# Side-chain changes in a minibinder against a Mitsuokella DUF370 protein

The surface that this 94-residue minibinder covers on its target, a DUF370 domain-containing protein from Mitsuokella, is a strand edge flanked by helices. The binder's first strand pairs with that edge, its first helix lies to one side, and its fourth and fifth strands face the target's C-terminal helix. All structures here are models, and the outcomes drawn from them are predictions, not measurements.

Target: MFLHLGSGVSVRTKDVIAIHDYTLFAAGDGIDYFGRLKEKKKIVDVTGGEDEPKSLVLTADLAYLSILSATTLANRTRLAWDKG

Starting binder: DEEAEEIIEILREVIKIMIKLLKERIIKKIIVFFLVERKNLPAILKALKNNLTIRPIDDDEFEKIRGGYRLIIRIMDIDNRIMIRIEVEPKDEQ

Co-folded model of the target and the binder:
């Protein structure tokens, strides 16, 4: 059961803690929260480098930046339950 | 227990950020999702109810309405896990 994040990268759905709309980090306390995530986890950019991220996918050890929206990834997670 | 407390702390921080960004008009709407183990849901809901004064609008949906914003929390089953969808948006007059 895998969630595709873009650029050929996938994560196990059981490892996903949260899926944040990237606008959460736009200003103020959101920037501070992003900073704390960088301190605790490795940030993995899977946007392909040309587009701004639309979401951050949080796991225990890593935080992934994706061009797919949080809603898109959440919907894929719900659909992936069929199989895996 | 320890897992539930960690998730609750993250949830509280994220919701506070979402509300502040909306009230400062930096964003018009924001949605986040959490995936949690079913065993942790009762503790998470208790914490949300105690800290945010949310009220049920359906079996799987809760809300809080204040001047200027509406907080919506929806609980969805996914296999043996629970997805919690949290949304903050401007309050619409009906």
């Amino acid at each position: 059961m895998f969630l595709h994040l873009g650029s050929g990268v996938s994560v196990r759905t059981k490892d996903v803690i949260a899926i944040h709309d990237y606008t959460l980090f736009a200003a103020g306390d959101g920037i501070d929260y992003f900073g704390r995530l960088k301190e605790k986890k490795k940030i993995v950019d899977v946007t392909g480098g040309e587009d701004e991220p639309k979401s951050l996918v949080l796991t225990a050890d890593l935080a992934y930046l994706s061009i797919l929206s949080a809603t898109t990834l959440a919907n894929r997670t719900r659909l992936a339950w069929d199989k895996g | 227990d320890e897992e539930a407390e960690e998730i609750i702390e993250i949830l509280r921080e994220v919701i506070k950020i979402m509300i502040k960004l909306l009230k400062e008009r930096i964003i018009k709407k924001i949605i986040v999702f959490f995936l949690v183990e079913r065993k942790n849901l009762p503790a998470i809901l208790k914490a949300l109810k105690n800290n945010l004064t949310i009220r049920p609008i359906d079996d799987d949906e809760f809300e809080k309405i204040r001047g200027g914003y509406r907080l919506i929390i929806r609980i969805m089953d996914i296999d043996n896990r629970i997805m919690i969808r949290i949304e903050v948006e401007p309050k619409d007059e009906q």

Each candidate is compared with the parent, the best design so far. Changed residues always belong to the binder.

## 1. Positions 34, 35 and 81

The first candidate combines Phe34 to His, Leu35 to Ser and Arg81 to Gln. On the target, Phe34 touches Ala18 and His20, Leu35 touches Val16, and Arg81 hydrogen-bonds to the backbone of Thr13, Lys14 and Val16.

Predicted binding is much weaker. His34 keeps only Ala18, Ser35 gives up Val16 but retains its backbone pairing, and Gln81 merely grazes Lys14. Lost hydrophobic cover along the strand may matter, although no change is isolated.

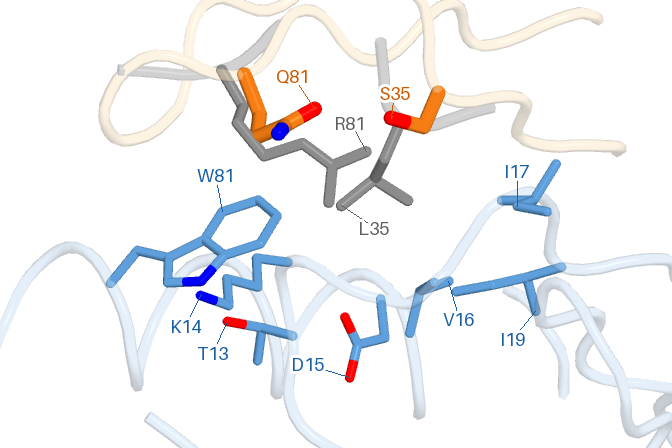
Leu35 to Ser and Arg81 to Gln near target Thr13 through Ile17, with old side chains gray, new ones orange and target residues blue. Dashes in these pictures mark polar contacts in a single prediction; some don't hold up in repeat predictions, and the text doesn't count them.

## 2. Positions 33 and 79

Phe33, which rests against target Ile19, Ala70, Thr71 and Ala74, changes to Leu. Asp79, beside target Trp81, changes to Glu.

The modelled interface deteriorates. Leu33 no longer reaches Ala70 or Thr71, and Glu79 leaves Trp81 for target Met1. Binder Lys20 also loses its salt bridge to target Asp29, so the cost could lie in several places.

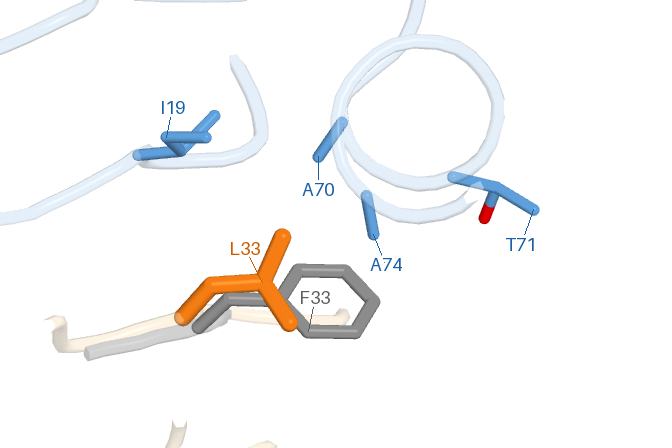
Phe33 to Leu beside target Ile19, Ala70, Thr71 and Ala74.

## 3. Positions 33 and 76

Phe33 to Val alters the same site, while Met76 to Gln replaces a residue that only brushes target Arg78.

Predicted binding is essentially unchanged. Val33 keeps its backbone bond to target Ile19 but packs only against Ala74, and Gln76 settles against Arg78. Either the ring is dispensable or gains elsewhere offset its loss.

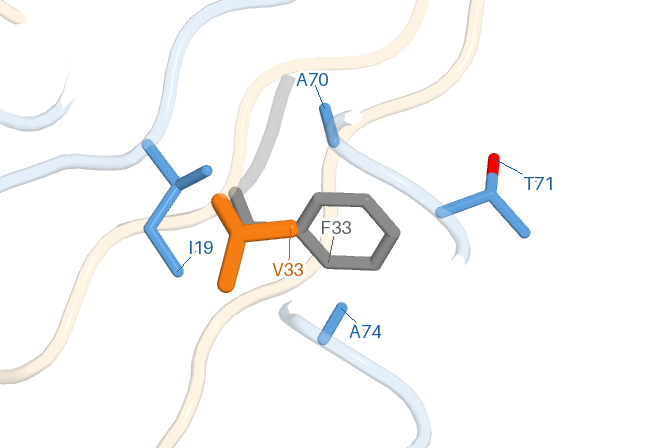
Phe33 to Val beside target Ile19, Ala70, Thr71 and Ala74.

## 4. Positions 20, 33 and 76

Lys20 to Arg alters the partner of target Asp29. It comes with Phe33 to Tyr, between the target's strand and C-terminal helix, and Met76 to Tyr, near target Arg78.

The modelled interface holds steady. Arg20 preserves the salt bridge, Tyr33 hydrogen-bonds to target Thr71 but loses packing on Ile19, and Tyr76 lies against Arg78. These appear to be roughly even exchanges.

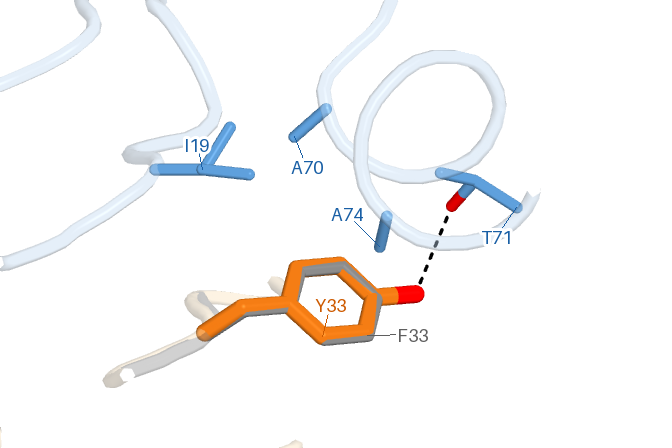
Phe33 to Tyr beside target Ile19, Ala70, Thr71 and Ala74.

## 5. Positions 33 and 34

Phe33 to Tyr returns with Phe34 to Leu, which removes the ring touching target Ala18 and His20.

Predicted binding stays about level. Tyr33 retains the phenylalanine's contacts and again bonds to target Thr71, while Leu34 touches only Ala18. Contact between position 34 and His20 therefore seems expendable.

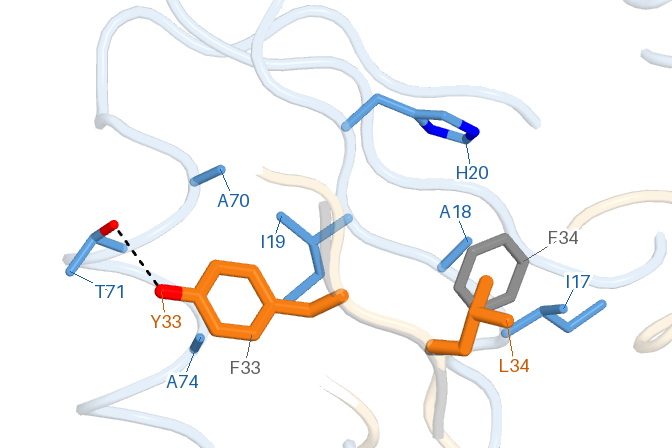
Phe33 to Tyr and Phe34 to Leu near target Ala18, Ile19, His20 and Thr71.

## 6. Positions 13, 14 and 33

Glu13 to Arg and Val14 to Ala accompany Phe33 to Leu. In the parent, Glu13 forms a salt bridge with target Arg36, and Val14 nestles among target His20, Leu24 and Tyr33.

This combination is predicted to diminish binding sharply. Arg13 puts a positive charge near Arg36, Ala14 scarcely reaches the target, and Leu33 loses target Thr71. Repulsion and poorer helix packing plausibly both contribute.

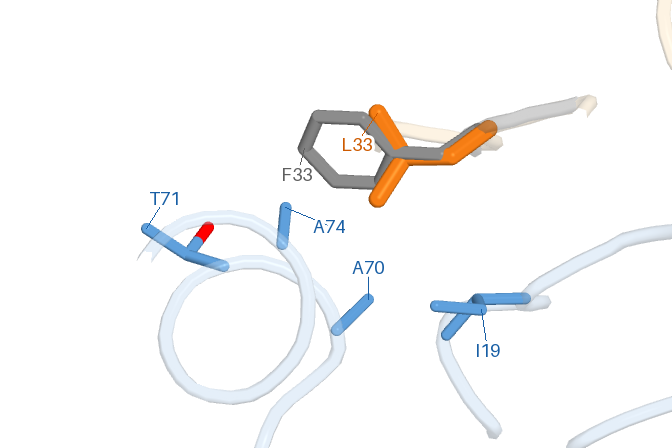
Phe33 to Leu beside target Ile19, Ala70, Thr71 and Ala74.

## 7. Positions 30 and 35

Ile30 to Trp and Leu35 to Trp enlarge residues that touch target Asp21 and Leu24, and target Val16, respectively.

The modelled interface deteriorates markedly. Trp35 gains target Ala74, Thr77 and Arg78, but Trp30 loses Asp21, and binder Val14, Leu21 and Ile26 each shed packing. The bulky rings may disturb how the binder sits.

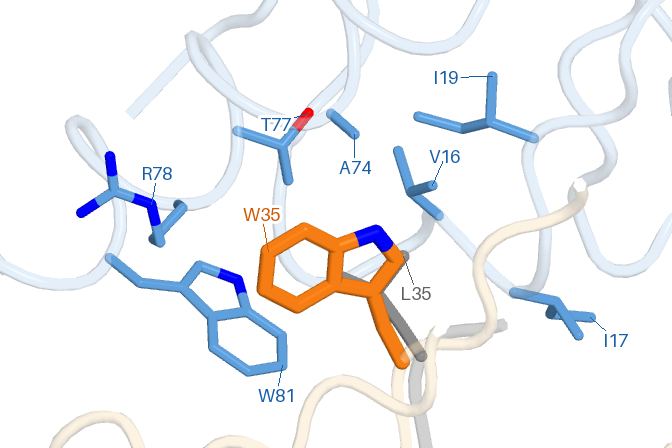
Leu35 to Trp among target Val16, Ala74, Thr77 and Arg78.

## 8. Positions 26 and 78

Ile26 to Tyr alters a loop residue lying on target Ala27, and Ile78 to Val shortens one against target Arg78 and Trp81.

Little changes in predicted binding. Both replacements keep the same partners, which suggests some latitude in size at these sites.

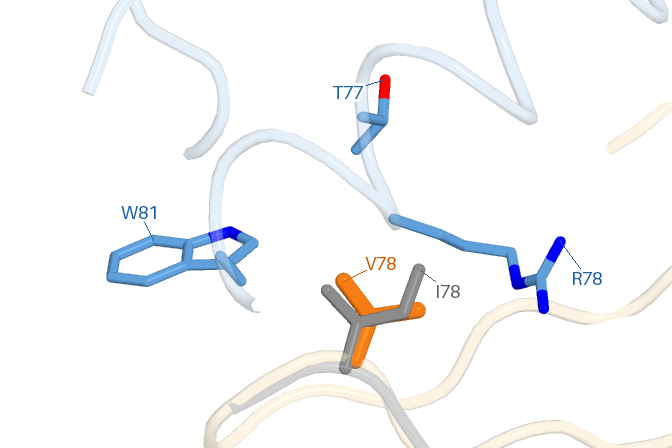
Ile78 to Val beside target Thr77, Arg78 and Trp81.

## 9. Positions 26 and 33

Ile26 to Glu and Phe33 to Gln put polar groups where the parent covers target Ala27 and the patch around target Ile19 and Ala74.

The pair is predicted to impair binding severely. Glu26 makes no lasting contact, and Gln33 hydrogen-bonds to target Thr77 but packs only against Ala74. The new bond probably cannot repay the lost nonpolar contact.

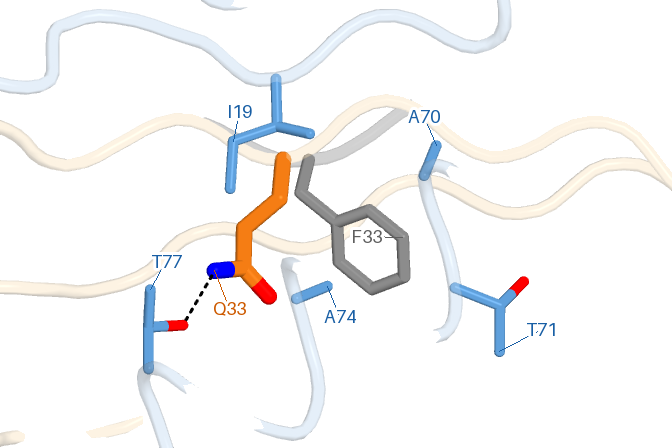
Phe33 to Gln near target Ile19, Ala74 and Thr77.

## 10. Positions 20, 32 and 33

Lys20 to Leu removes the charge facing target Asp29, Val32 to Ile enlarges a residue on target His20, and Phe33 to Tyr recurs beside target Thr71.

Predicted binding is comparable to the parent's. Ile32 gains target Asp21 and Leu24, and Tyr33 bonds to Thr71. The Asp29 salt bridge and binder Ile31's backbone bond to Asp21 disappear, so gains and losses may cancel.

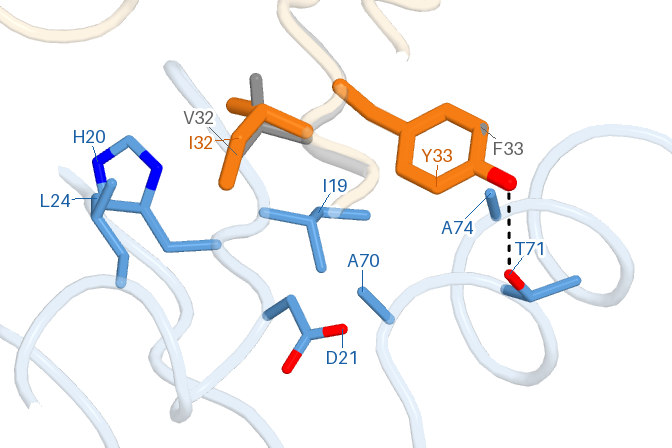
Val32 to Ile and Phe33 to Tyr near target His20, Asp21, Leu24 and Thr71.

## 11. Positions 14, 79 and 83

This candidate carries Val14 to Ile, Asp79 to Thr and Met83 to Ile. The old residues touch, in turn, the patch around target Leu24, target Trp81, and target Ala74, Thr77 and Arg78.

Predicted binding is weaker. Ile14 and Thr79 keep their partners, whereas Ile83 retains only Arg78. A branched side chain may follow the target helix less well than flexible methionine.

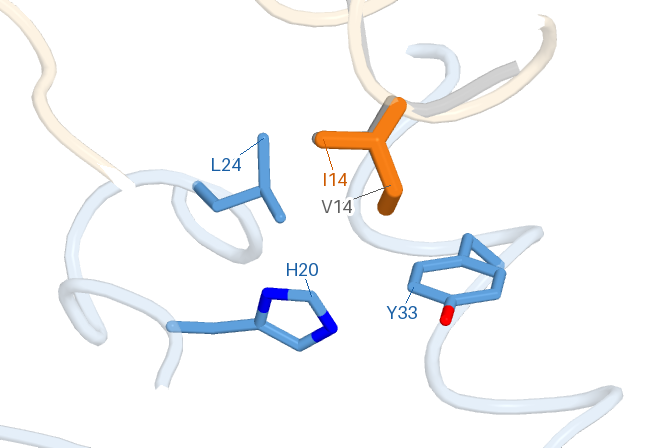
Val14 to Ile among target His20, Leu24 and Tyr33.

## 12. Positions 33, 76 and 78

Phe33 to Tyr, beside target Thr71, joins Met76 to Glu and Ile78 to Leu. Met76 skims target Arg78, while Ile78 contacts that arginine and target Trp81.

The modelled interface improves, and this candidate becomes the parent. Tyr33 bonds to Thr71, Glu76 forms a salt bridge with Arg78, and Leu78 keeps the isoleucine's partners. Earlier Tyr33 candidates were neutral, making the charge pair a plausible, though unisolated, source of the gain.

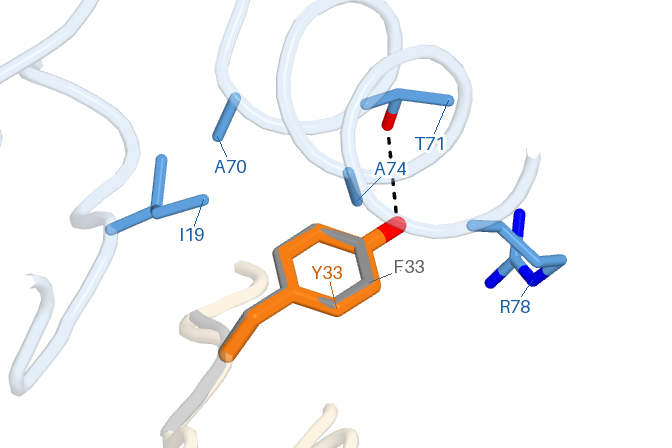
Phe33 to Tyr near target Ile19, Ala70, Thr71, Ala74 and Arg78.

## 13. Positions 78 and 81

Leu78 to Phe enlarges the residue against target Arg78 and Trp81. Arg81 to Gln removes the side chain that bonds to the target backbone around Lys14.

Together they are predicted to boost binding, and both pass into the new parent. Phe78 extends to target Asp82, Gln81 rests on Trp81, and binder Ile10 gains target Ile17 and Leu58. Fuller cover of the C-terminal helix may explain the gain. Gln81 also appeared in candidate 1, whose decline now seems more likely to involve position 34 or 35.

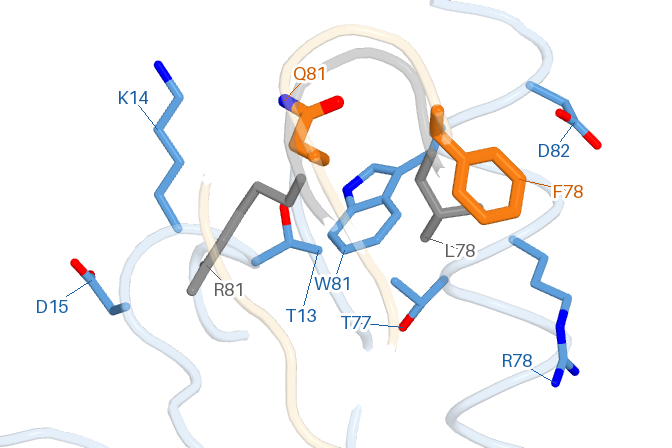
Leu78 to Phe and Arg81 to Gln near target Lys14, Arg78, Trp81 and Asp82.

## 14. Positions 31 and 35

Ile31 to Glu alters a residue whose backbone pairs with target Asp21. Leu35 to Phe enlarges one that now touches target Val16, Ile19, Thr77 and Trp81.

Predicted binding is weaker. Glu31 adds a hydrogen bond to target Thr71 and Phe35 adds packing on Ile17, but binder Ile10 loses target Ile17 and Leu58. As with tryptophan, a ring at position 35 may shift the binder.

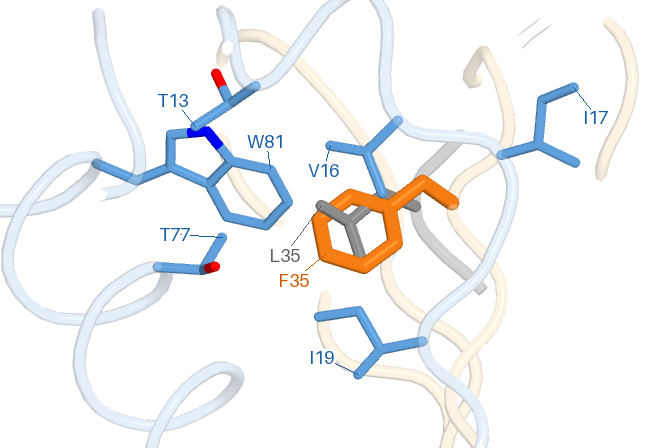
Leu35 to Phe among target Val16, Ile17, Ile19, Thr77 and Trp81.

## 15. Positions 78 and 82

Phe78 to Val removes the ring spanning target Arg78, Trp81 and Asp82. Ile82 to Asp replaces a residue in marginal contact with Trp81.

The modelled interface deteriorates greatly. Val78 hardly reaches Trp81, and Asp82 of the binder has no steady partner. Valine was tolerated in candidate 8, so alongside the lost ring, the new charge may unsettle the binder's own sheet.

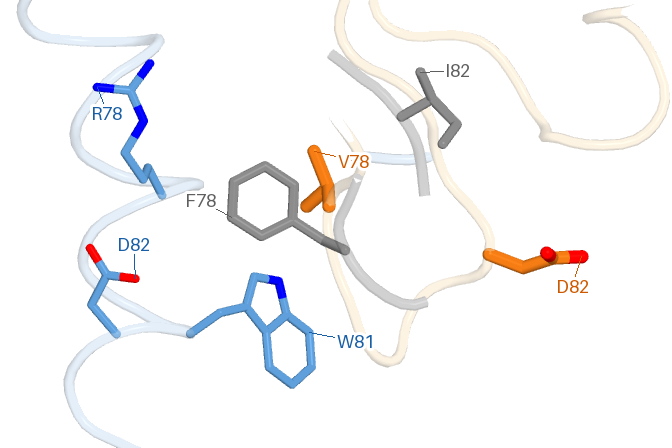
Phe78 to Val and Ile82 to Asp near target Arg78, Trp81 and Asp82.

## 16. Positions 35, 72 and 81

Leu35 to Phe, near target Val16, recurs with Ile72 to Lys, away from the interface, and Gln81 to Arg, at target Trp81.

These changes are predicted to impair binding. Arg81 regains a bond to the backbone of target Lys14, and Lys72 stays clear of the target. Phe35 again adds target Ile17 while binder Ile10 loses its contacts, a repeat that points toward the shared phenylalanine.

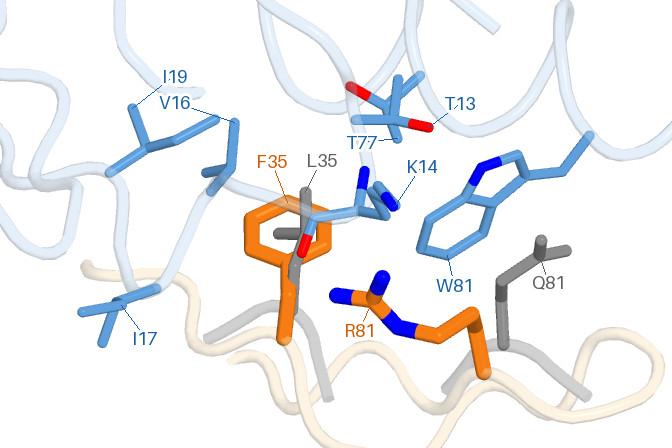
Leu35 to Phe and Gln81 to Arg near target Lys14, Val16, Ile17 and Trp81.

## What the predictions favor

Candidate 13 is the best design overall, with stronger predicted binding than the start and a confidently modelled interface. It carries Phe33 to Tyr, Met76 to Glu, Ile78 to Phe and Arg81 to Gln.

Final binder: DEEAEEIIEILREVIKIMIKLLKERIIKKIIVYFLVERKNLPAILKALKNNLTIRPIDDDEFEKIRGGYRLIIRIEDFDNQIMIRIEVEPKDEQ

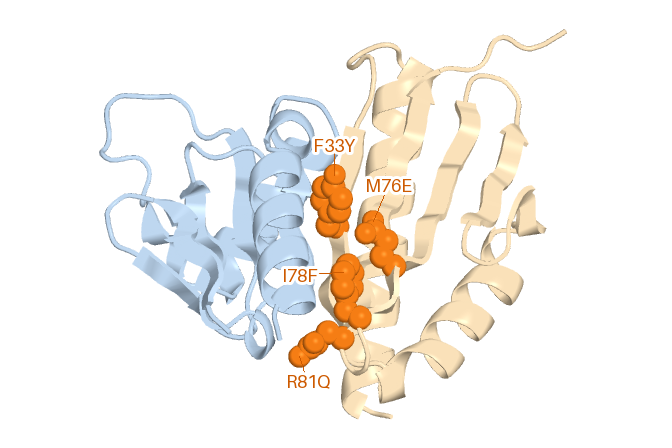
The final complex, with the target pale blue, the binder pale orange and side chains that differ from the start as orange spheres.

The predictions favor a strand whose positions 31, 33 and 35 pair with the backbone of target Asp21, Ile19 and Ile17. Position 33 suits Tyr or Phe, and position 35 suits Leu. Against the target's C-terminal helix, the favored set is Glu76 opposite Arg78, aromatic Phe78 and neutral Gln81 on Trp81, and flexible Met83. The binder's helix supplies nonpolar Ile10, Val14 and Ile17, with Glu13 facing target Arg36 and, less critically, Lys20 facing target Asp29.

Because changes came in groups, the warnings are inferences. The predictions disfavor a positive charge facing Arg36, rings or serine at position 35, polar replacements for the nonpolar contacts at 26 and 33, and aspartate at 82.